# Mutating a minibinder against a bacterial phosphohistidine phosphatase

The binder covers a patch of helices and loops on a bacterial phosphohistidine phosphatase. Two phenylalanines give this surface a hydrophobic center, bordered by polar and charged side chains. The binder is a 69-residue miniprotein that meets the patch with its second and third helices.

Target sequence: MKYLNIIRHGESESSITPKNDFLRDLNDLGQYDLQNLNDYLVDQDFNKHKIICSTSTRTKQTLNLLKSSLNTESKIIFSQEFYLATFRKLIDIIDSEAKNSNMITIIGHNPGLSDLLSFTTGNYDLNDMPTSSIAQIEFYNRNIEGSYESSAKLNFFYTSKNSEIINL

Starting binder sequence: MPSAAELERLLREFEELAAEAQRTGRVDAARFRELDDAINEFPADEEQVRRANRAALALYSVQREERRR

The two are predicted to dock like this:
């Protein structure tokens, strides 16, 4: 694997009780923001690749709104382990799927996504990915054993909330 | 639930290991791996994930500095 796209789900309804977190829906602003993210992603012209998505409602809804821009022939893998995963769990699952794939897109949750981004780039100012944002990272050594720590370059960061592209 | 108490115990040990590593500048690599592996066998809520990640990132940071010396 050479490229990893990290996507945080769209803005979602507030949870009043902890037992409903898994089932929380995208709110109207989240759906709107994801339409803007989808428009941005169309311009990236992705080839078919692997998409790993958390099984929560809000991440599935996010994927549905982005399918056309992430290439409709891309393989979709739903992972329960992505739901509120540590960055270590994210790495383990990504690594298990990285064989014979040049690009993987993940759709998940904070804080795991933000910590993964900080860890892989070595830039700890990247500690809070907004909802409906994407970071693409490029690995120097995609098949090397050892730590992912500071092993990737941030190619782009886009958030639909203010339409910014952040290069570091 | 039996697994909730075990996860809390493991998280406290992980945080203690991170704090000791930050104080001493040295990481017990075997204990780090053991705790990290054990913690990741459990489902966790957002705060538990935040605690696990914070401790792990601290340990990696010390380990990186240790290897540079």
């Amino acid at each position: 694997m050479k490229y990893l796209n990290i996507i945080r789900h769209g803005e979602s309804e507030s949870s009043i009780t902890p037992k409903n977190d898994f089932l929380r829906d995208l709110n109207d602003l989240g759906q709107y923001d994801l339409q803007n993210l989808n428009d941005y992603l169309v311009d990236q012209d992705f080839n078919k690749h692997k998409i790993i998505c958390s099984t929560s409602t809000r991440t599935k809804q996010t994927l549905n709104l982005l399918k056309s821009s992430l290439n409709t022939e891309s393989k979709i893998i739903f992972s329960q382990e992505f739901y509120l995963a540590t960055f270590r769990k994210l790495i383990d699952i990504i690594d298990s799927e990285a064989k014979n794939s040049n690009m993987i897109t993940i759709i998940g949750h904070n804080p795991g996504l933000s910590d993964l981004l900080s860890f892989t780039t070595g830039n700890y100012d990247l500690n809070d990915m907004p909802t409906s944002s994407i970071a693409q990272i490029e690995f120097y050594n995609r098949n090397i054993e050892g730590s992912y720590e500071s092993s990737a370059k941030l190619n782009f960061f886009y958030t639909s909330k203010n339409s910014e592209i952040i290069n570091l | 639930m039996p697994s909730a108490a075990e996860l809390e115990r493991l998280l406290r040990e992980f945080e203690e290991l991170a704090a000791e590593a930050q104080r001493t500048g040295r990481v017990d690599a075997a204990r780090f791996r053991e705790l990290d592996d054990a913690i990741n066998e459990f489902p966790a809520d957002e705060e538990q994930v935040r605690r696990a990640n914070r401790a792990a990132l601290a340990l990696y940071s010390v380990q990186r500095e240790e290897r540079r010396r």

At the start, the binder's helix 2 faces target T86, R88 and K89, while helix 3 runs from target P111 across F87 and F119 to E149. All structures and binding outcomes here come from computation, and none from measurement. Each design is built on and compared with the template, meaning the best binder so far. Mutations are always in the binder.

1. D37->E/V49->M/R64->A changes both helices. D37 and R64 form salt bridges with target R88 and E149, respectively, and V49 rests against target A85, T86 and P111. The combination is computed to be strongly unfavorable. No reliable binding pose emerges. Methionine may be too long for the valine's place, but the mutations cannot be judged separately.

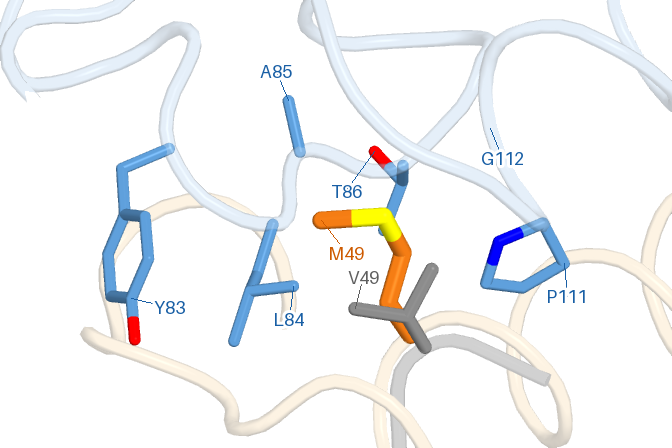
V49->M is overlaid on the template's pose near target A85, T86 and P111, with the old side chain gray, the new one orange and target residues blue. Here and below, any dashes link polar atoms that lie close in one sampled model; a bond that most other predictions lack is treated as absent in the text.

2. In N40->F/A44->F/V49->Q, the valine changes along with N40, which hydrogen-bonds to target T86 and contacts R88 and K89, and A44, a loop residue grazing target L84. This design is also computed to be very unfavorable. It has no dependable placement on the target, perhaps because phenylalanine cannot supply the asparagine side chain's hydrogen bond and glutamine puts a polar group into a largely nonpolar spot.

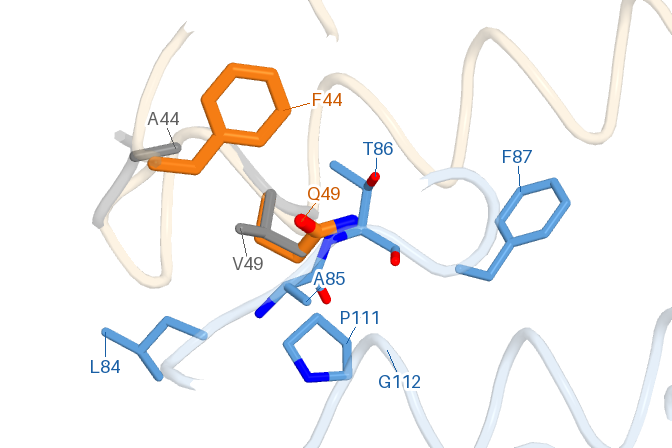
V49->Q and A44->F are overlaid on the template's pose near target L84, T86 and P111.

3. N40->W/D45->E/R50->Y replaces the same asparagine, plus D45 and R50, which lightly touch target L84 and P111, respectively. The computed result is highly unfavorable, and the pose is uncertain. Of the replaced residues, N40 is the most involved at the interface, so the bulky tryptophan is a reasonable suspect.

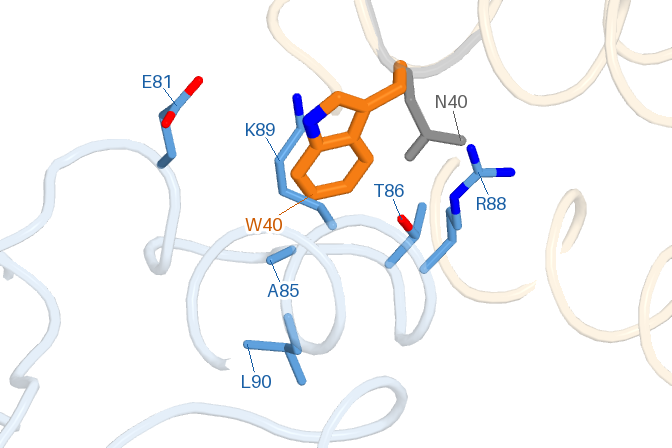
N40->W is overlaid on the template's pose beside target T86, R88 and K89.

4. N40->A/A44->K/A52->S alters N40 and A44 together with A52, which just reaches target T86. The set is computed to be unfavorable. A40 only brushes target K89, K44 leans on target T86, and S52 remains marginal. Binder E41 gains a salt bridge to target K89, while binder R33 comes close to the like-charged target R88. That repulsion and the lost hydrogen bond to T86 may outweigh the gains.

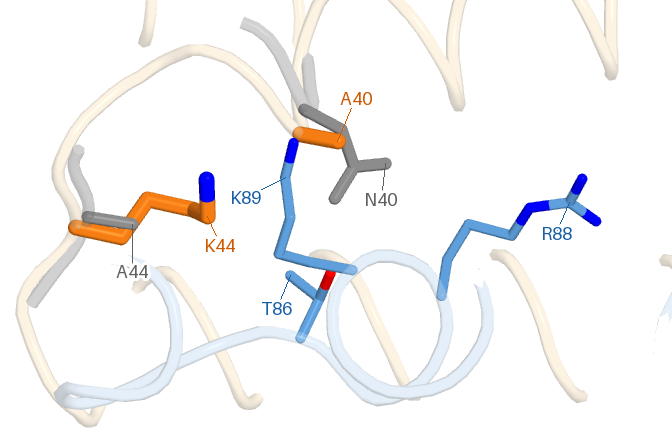
N40->A and A44->K are shown with target T86, R88 and K89.

5. D36->K/A44->L/V49->A reverses the charge of D36, a salt-bridge partner of target R88, enlarges the loop residue near target L84, and shortens the valine beside target P111. Together they are computed to be strongly unfavorable. No trustworthy pose results. Lysine would be expected to repel R88, and alanine may leave the valine's space underfilled.

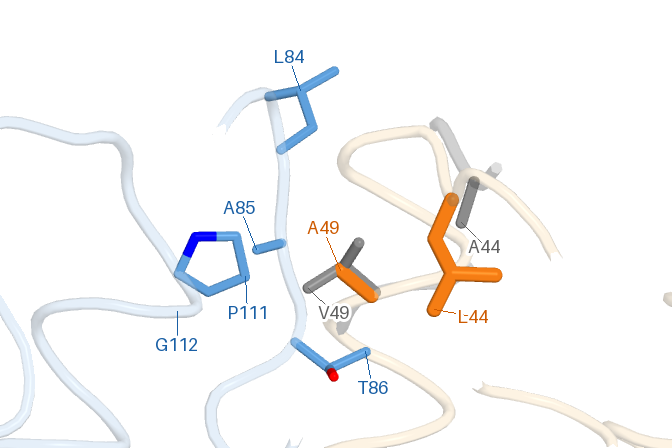
V49->A and A44->L are overlaid on the template's pose near target L84, A85, T86 and P111.

6. Y60->H changes a helix 3 tyrosine that lies against target F87 and F119. The mutation is computed to be favorable, and this design becomes the template. H60 still contacts F119 and now hydrogen-bonds to target R88. Binder F32, N40 and V49 gain packing against target R88, K89 and L84, respectively, although binder D37 loses its salt bridge. The smaller ring probably suits this boundary between aromatic and charged residues because it can both pack and accept a hydrogen bond.

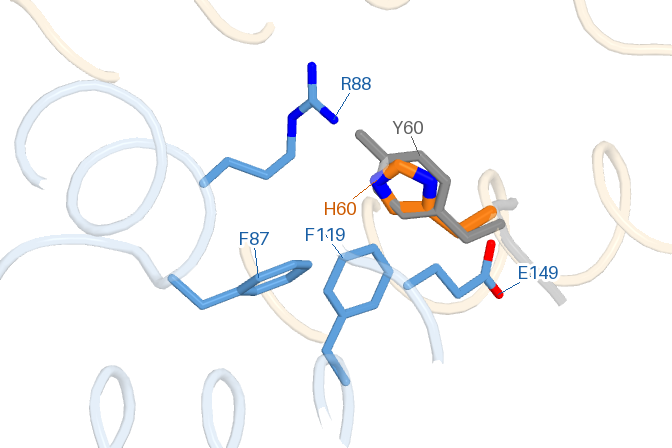
Y60->H is shown with target F87, R88, F119 and E149.

7. N40->S shortens the residue that hydrogen-bonds to target T86 and lies along K89. On its own, this change is computed to be unfavorable. Serine makes only faint contact with K89, and binder F32 and H60 lose their interactions with target R88. Polarity alone seems insufficient here: asparagine's reach may also help hold neighboring contacts in place.

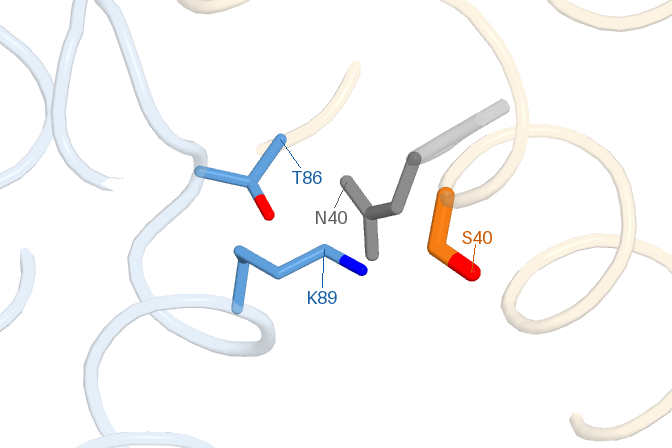
N40->S is shown with target T86 and K89.

8. V49->Y/R50->V/L57->M lies entirely in helix 3. V49 nestles among target L84, A85, T86 and P111, R50 rests on P111, and L57 covers target F87, D115 and F119. The design is computed to be very unfavorable and cannot be placed reliably. Tyrosine may crowd the valine's niche, though the other mutations could contribute.

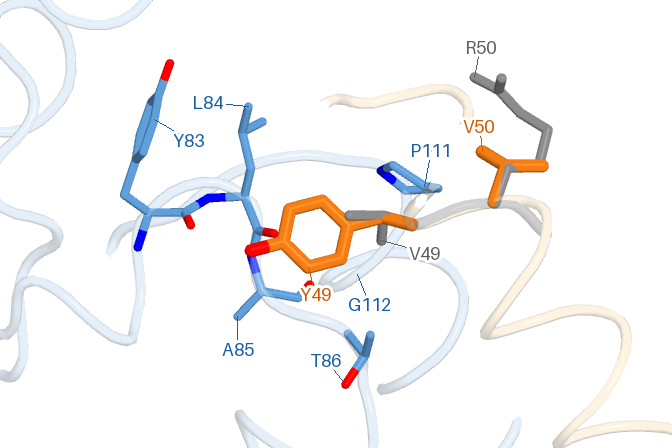
V49->Y and R50->V are overlaid on the template's pose near target L84, A85, T86 and P111.

9. A44->P puts proline at the loop position that skims target L84. The effect is computed to be strongly unfavorable. P44 keeps that faint contact, binder V49 loses its packing against L84, and binder E46 settles against target P111. These small shifts hardly explain so large a penalty, which may instead reflect proline's restriction of the loop backbone.

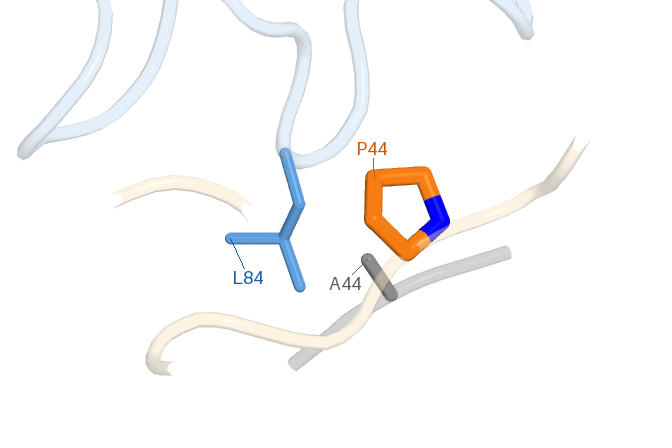
A44->P is shown beside target L84.

10. N40->W/E46->N/R50->S replaces the hydrogen-bond partner of target T86, a glutamate grazing target L84, N110 and P111, and the arginine resting on P111. The outcome is computed to be highly unfavorable. The binder adopts a different pose, with W40 against target L63, N64, I76 and F78, N46 hydrogen-bonded to target Q61 and N64, and S50 to target D25. These new contacts apparently do not make up for leaving the original arrangement.

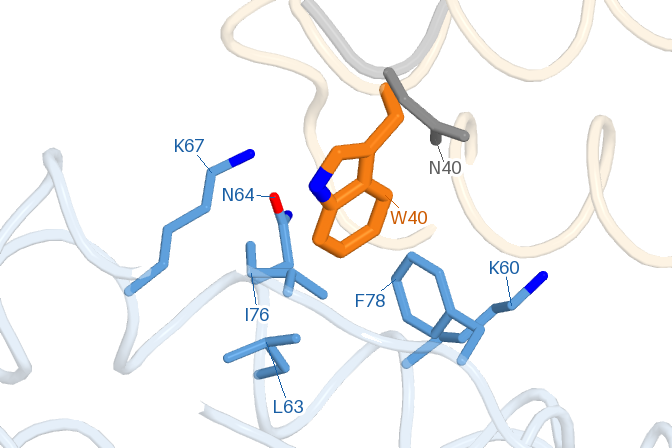
N40->W is shown near target L63, N64, I76 and F78, with the template overlaid on this design's pose.

11. R67->E reverses a charge near the end of helix 3, where the template's arginine forms a salt bridge with target E149. The change is computed to be neutral and is not kept. E67 has no persistent target contact, while binder L57 gains packing against target Y124. The bridge appears dispensable, perhaps because binder R64 also pairs with E149.

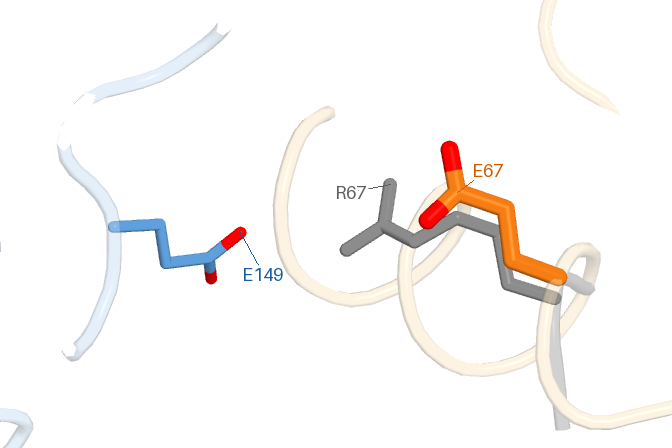
R67->E is shown with target E149.

12. M1->S/R33->K/A44->L changes two residues without lasting target contacts and the loop alanine near target L84. Computed to be favorable, this design becomes the template, carrying H60 with it. S1 and K33 still make no steady contact, and L44 only brushes target L84 and T86. The contacts do not explain the gain, and no single mutation can be credited.

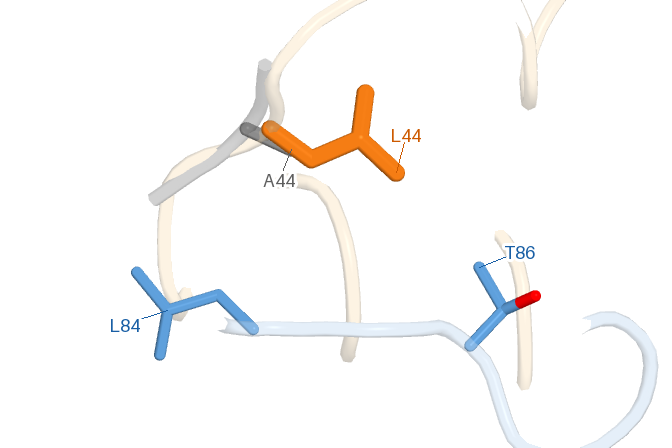
A44->L is shown with target L84 and T86.

13. L57->F introduces an aromatic ring where leucine meets target F87, D115, F119 and Y124. The computed effect is neutral, so the template keeps leucine. F57 touches the same residues, and binder E46 gains packing against target P111. This patch seems to accommodate the larger hydrophobic side chain without rewarding it.

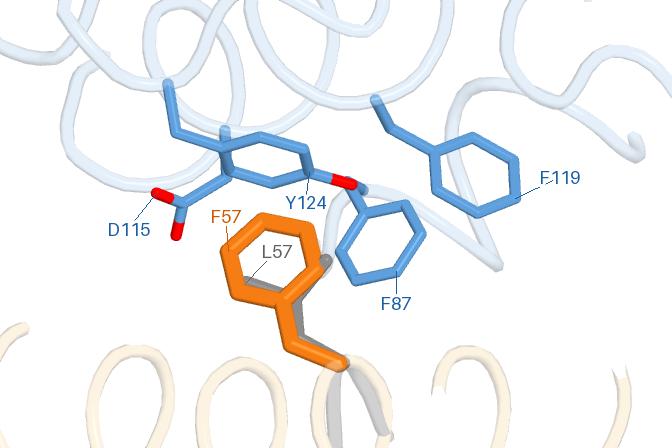
L57->F is shown with target F87, D115, F119 and Y124.

14. L44->E/E46->P/L57->I changes that leucine again, along with L44, lightly touching target L84 and T86, and E46, lightly touching target N110 and P111. This combination is computed to be strongly unfavorable. I57 retains target F87 and Y124 but loses D115 and F119. Binder V49 and H60 also lose packing against target A85 and F87, respectively. Isoleucine's branching near the backbone may fit poorly, or the mutations around the loop may displace helix 3.

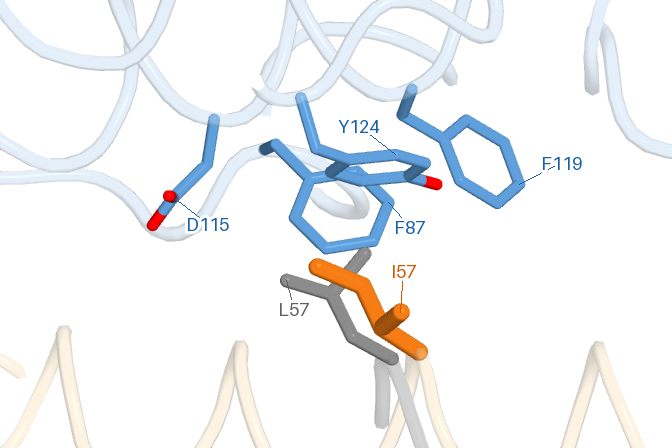
L57->I is shown with target F87, D115, F119 and Y124.

15. R64->N removes the charge from a salt-bridge partner of target E149. It is computed to make little difference, and the template stands. Binder N64 hydrogen-bonds to E149, while binder R67 loses its bridge to that residue. An uncharged polar contact appears sufficient at this edge.

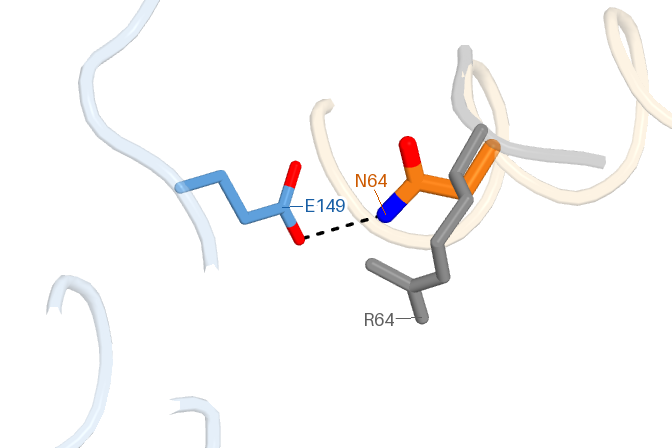
R64->N is shown with target E149.

16. D45->T/N53->Q/R64->K alters D45 near target L84, R64 opposite target E149, and the central N53. This asparagine sits against target T86, F87 and D115, hydrogen-bonding to the F87 backbone and to D115. The design is computed to be very unfavorable, with no reliable pose. Since position 64 tolerates change and D45 is peripheral, the likeliest cause is that glutamine's extra carbon misplaces the amide, although that mutation is not tested alone.

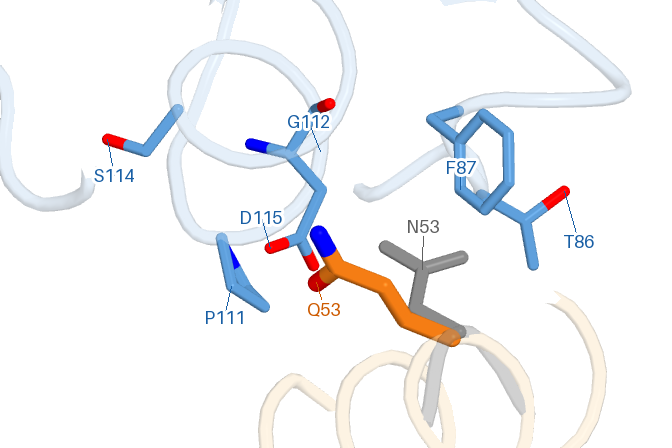
N53->Q is overlaid on the template's pose near target T86, F87 and D115.

17. R64->S exchanges the arginine paired with target E149 for a small hydroxyl-bearing residue. The result is computed to be neutral, and arginine stays. Serine hydrogen-bonds to E149, again suggesting that this position needs neither length nor positive charge.

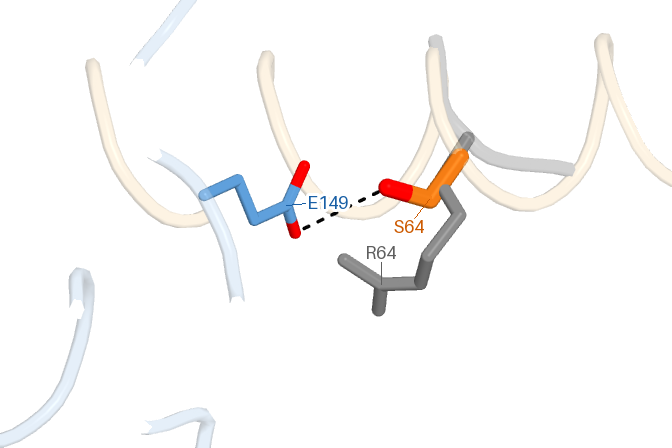
R64->S is shown with target E149.

18. E46->L/V49->Q/H60->Y replaces the glutamate skimming target N110 and P111, the valine among target L84, A85, T86 and P111, and the histidine that contacts target F87 and F119 and hydrogen-bonds to R88. The mutations are computed to be strongly unfavorable. The pose shifts: L46 has no steady contact, Q49 packs only against T86, and Y60 lies on target F119 and Y148. Binder R64 gains contacts with target F119 and Y124, but binder F32 and D36 lose packing against R88, and N40 loses its hydrogen bond to T86. The changes in helix 3 may thus loosen helix 2 as well.

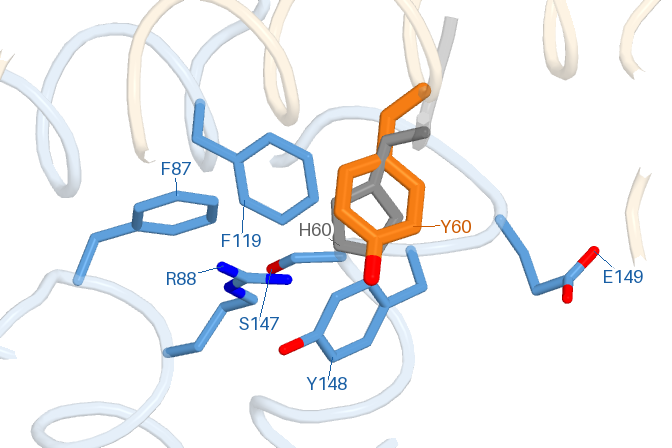
H60->Y is shown with target F87, R88, F119 and Y148.

The best design overall is design 12, which carries M1->S/R33->K/A44->L/Y60->H and is computed to be much more favorable than the starting binder.

Final binder sequence: SPSAAELERLLREFEELAAEAQRTGRVDAARFKELDDAINEFPLDEEQVRRANRAALALHSVQREERRR

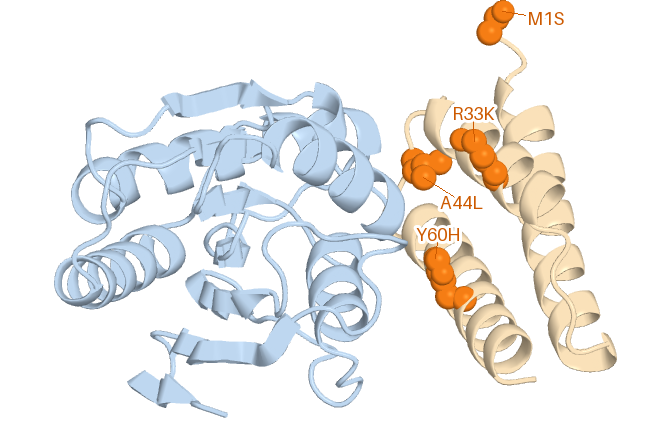
The final complex is shown with the target pale blue, the binder pale orange and the side chains that differ from the start as orange spheres.

Against this target, the predictions favor a closely fitted helix 3. Position 49 suits a compact, nonpolar valine beside target P111, and position 53 an asparagine that hydrogen-bonds to target D115 and the F87 backbone. Every design replacing either is computed to be strongly unfavorable, though always with other mutations present. A small A56 and leucine or phenylalanine at 57 cover target F87. At 60, histidine is preferred to tyrosine, linking the aromatic patch to target R88. On helix 2, the modelled interface uses an aromatic F32 and an acidic D36 against R88, with N40 reaching target T86.

The edge near target E149 is more permissive, accepting asparagine or serine at binder position 64, or glutamate at 67. The predictions argue most directly against serine at 40 and proline at loop position 44, where the best design has leucine. With less certainty, because the mutations come in groups, they also disfavor alanine or large aromatics at 40, positive charge at 36 and isoleucine at 57.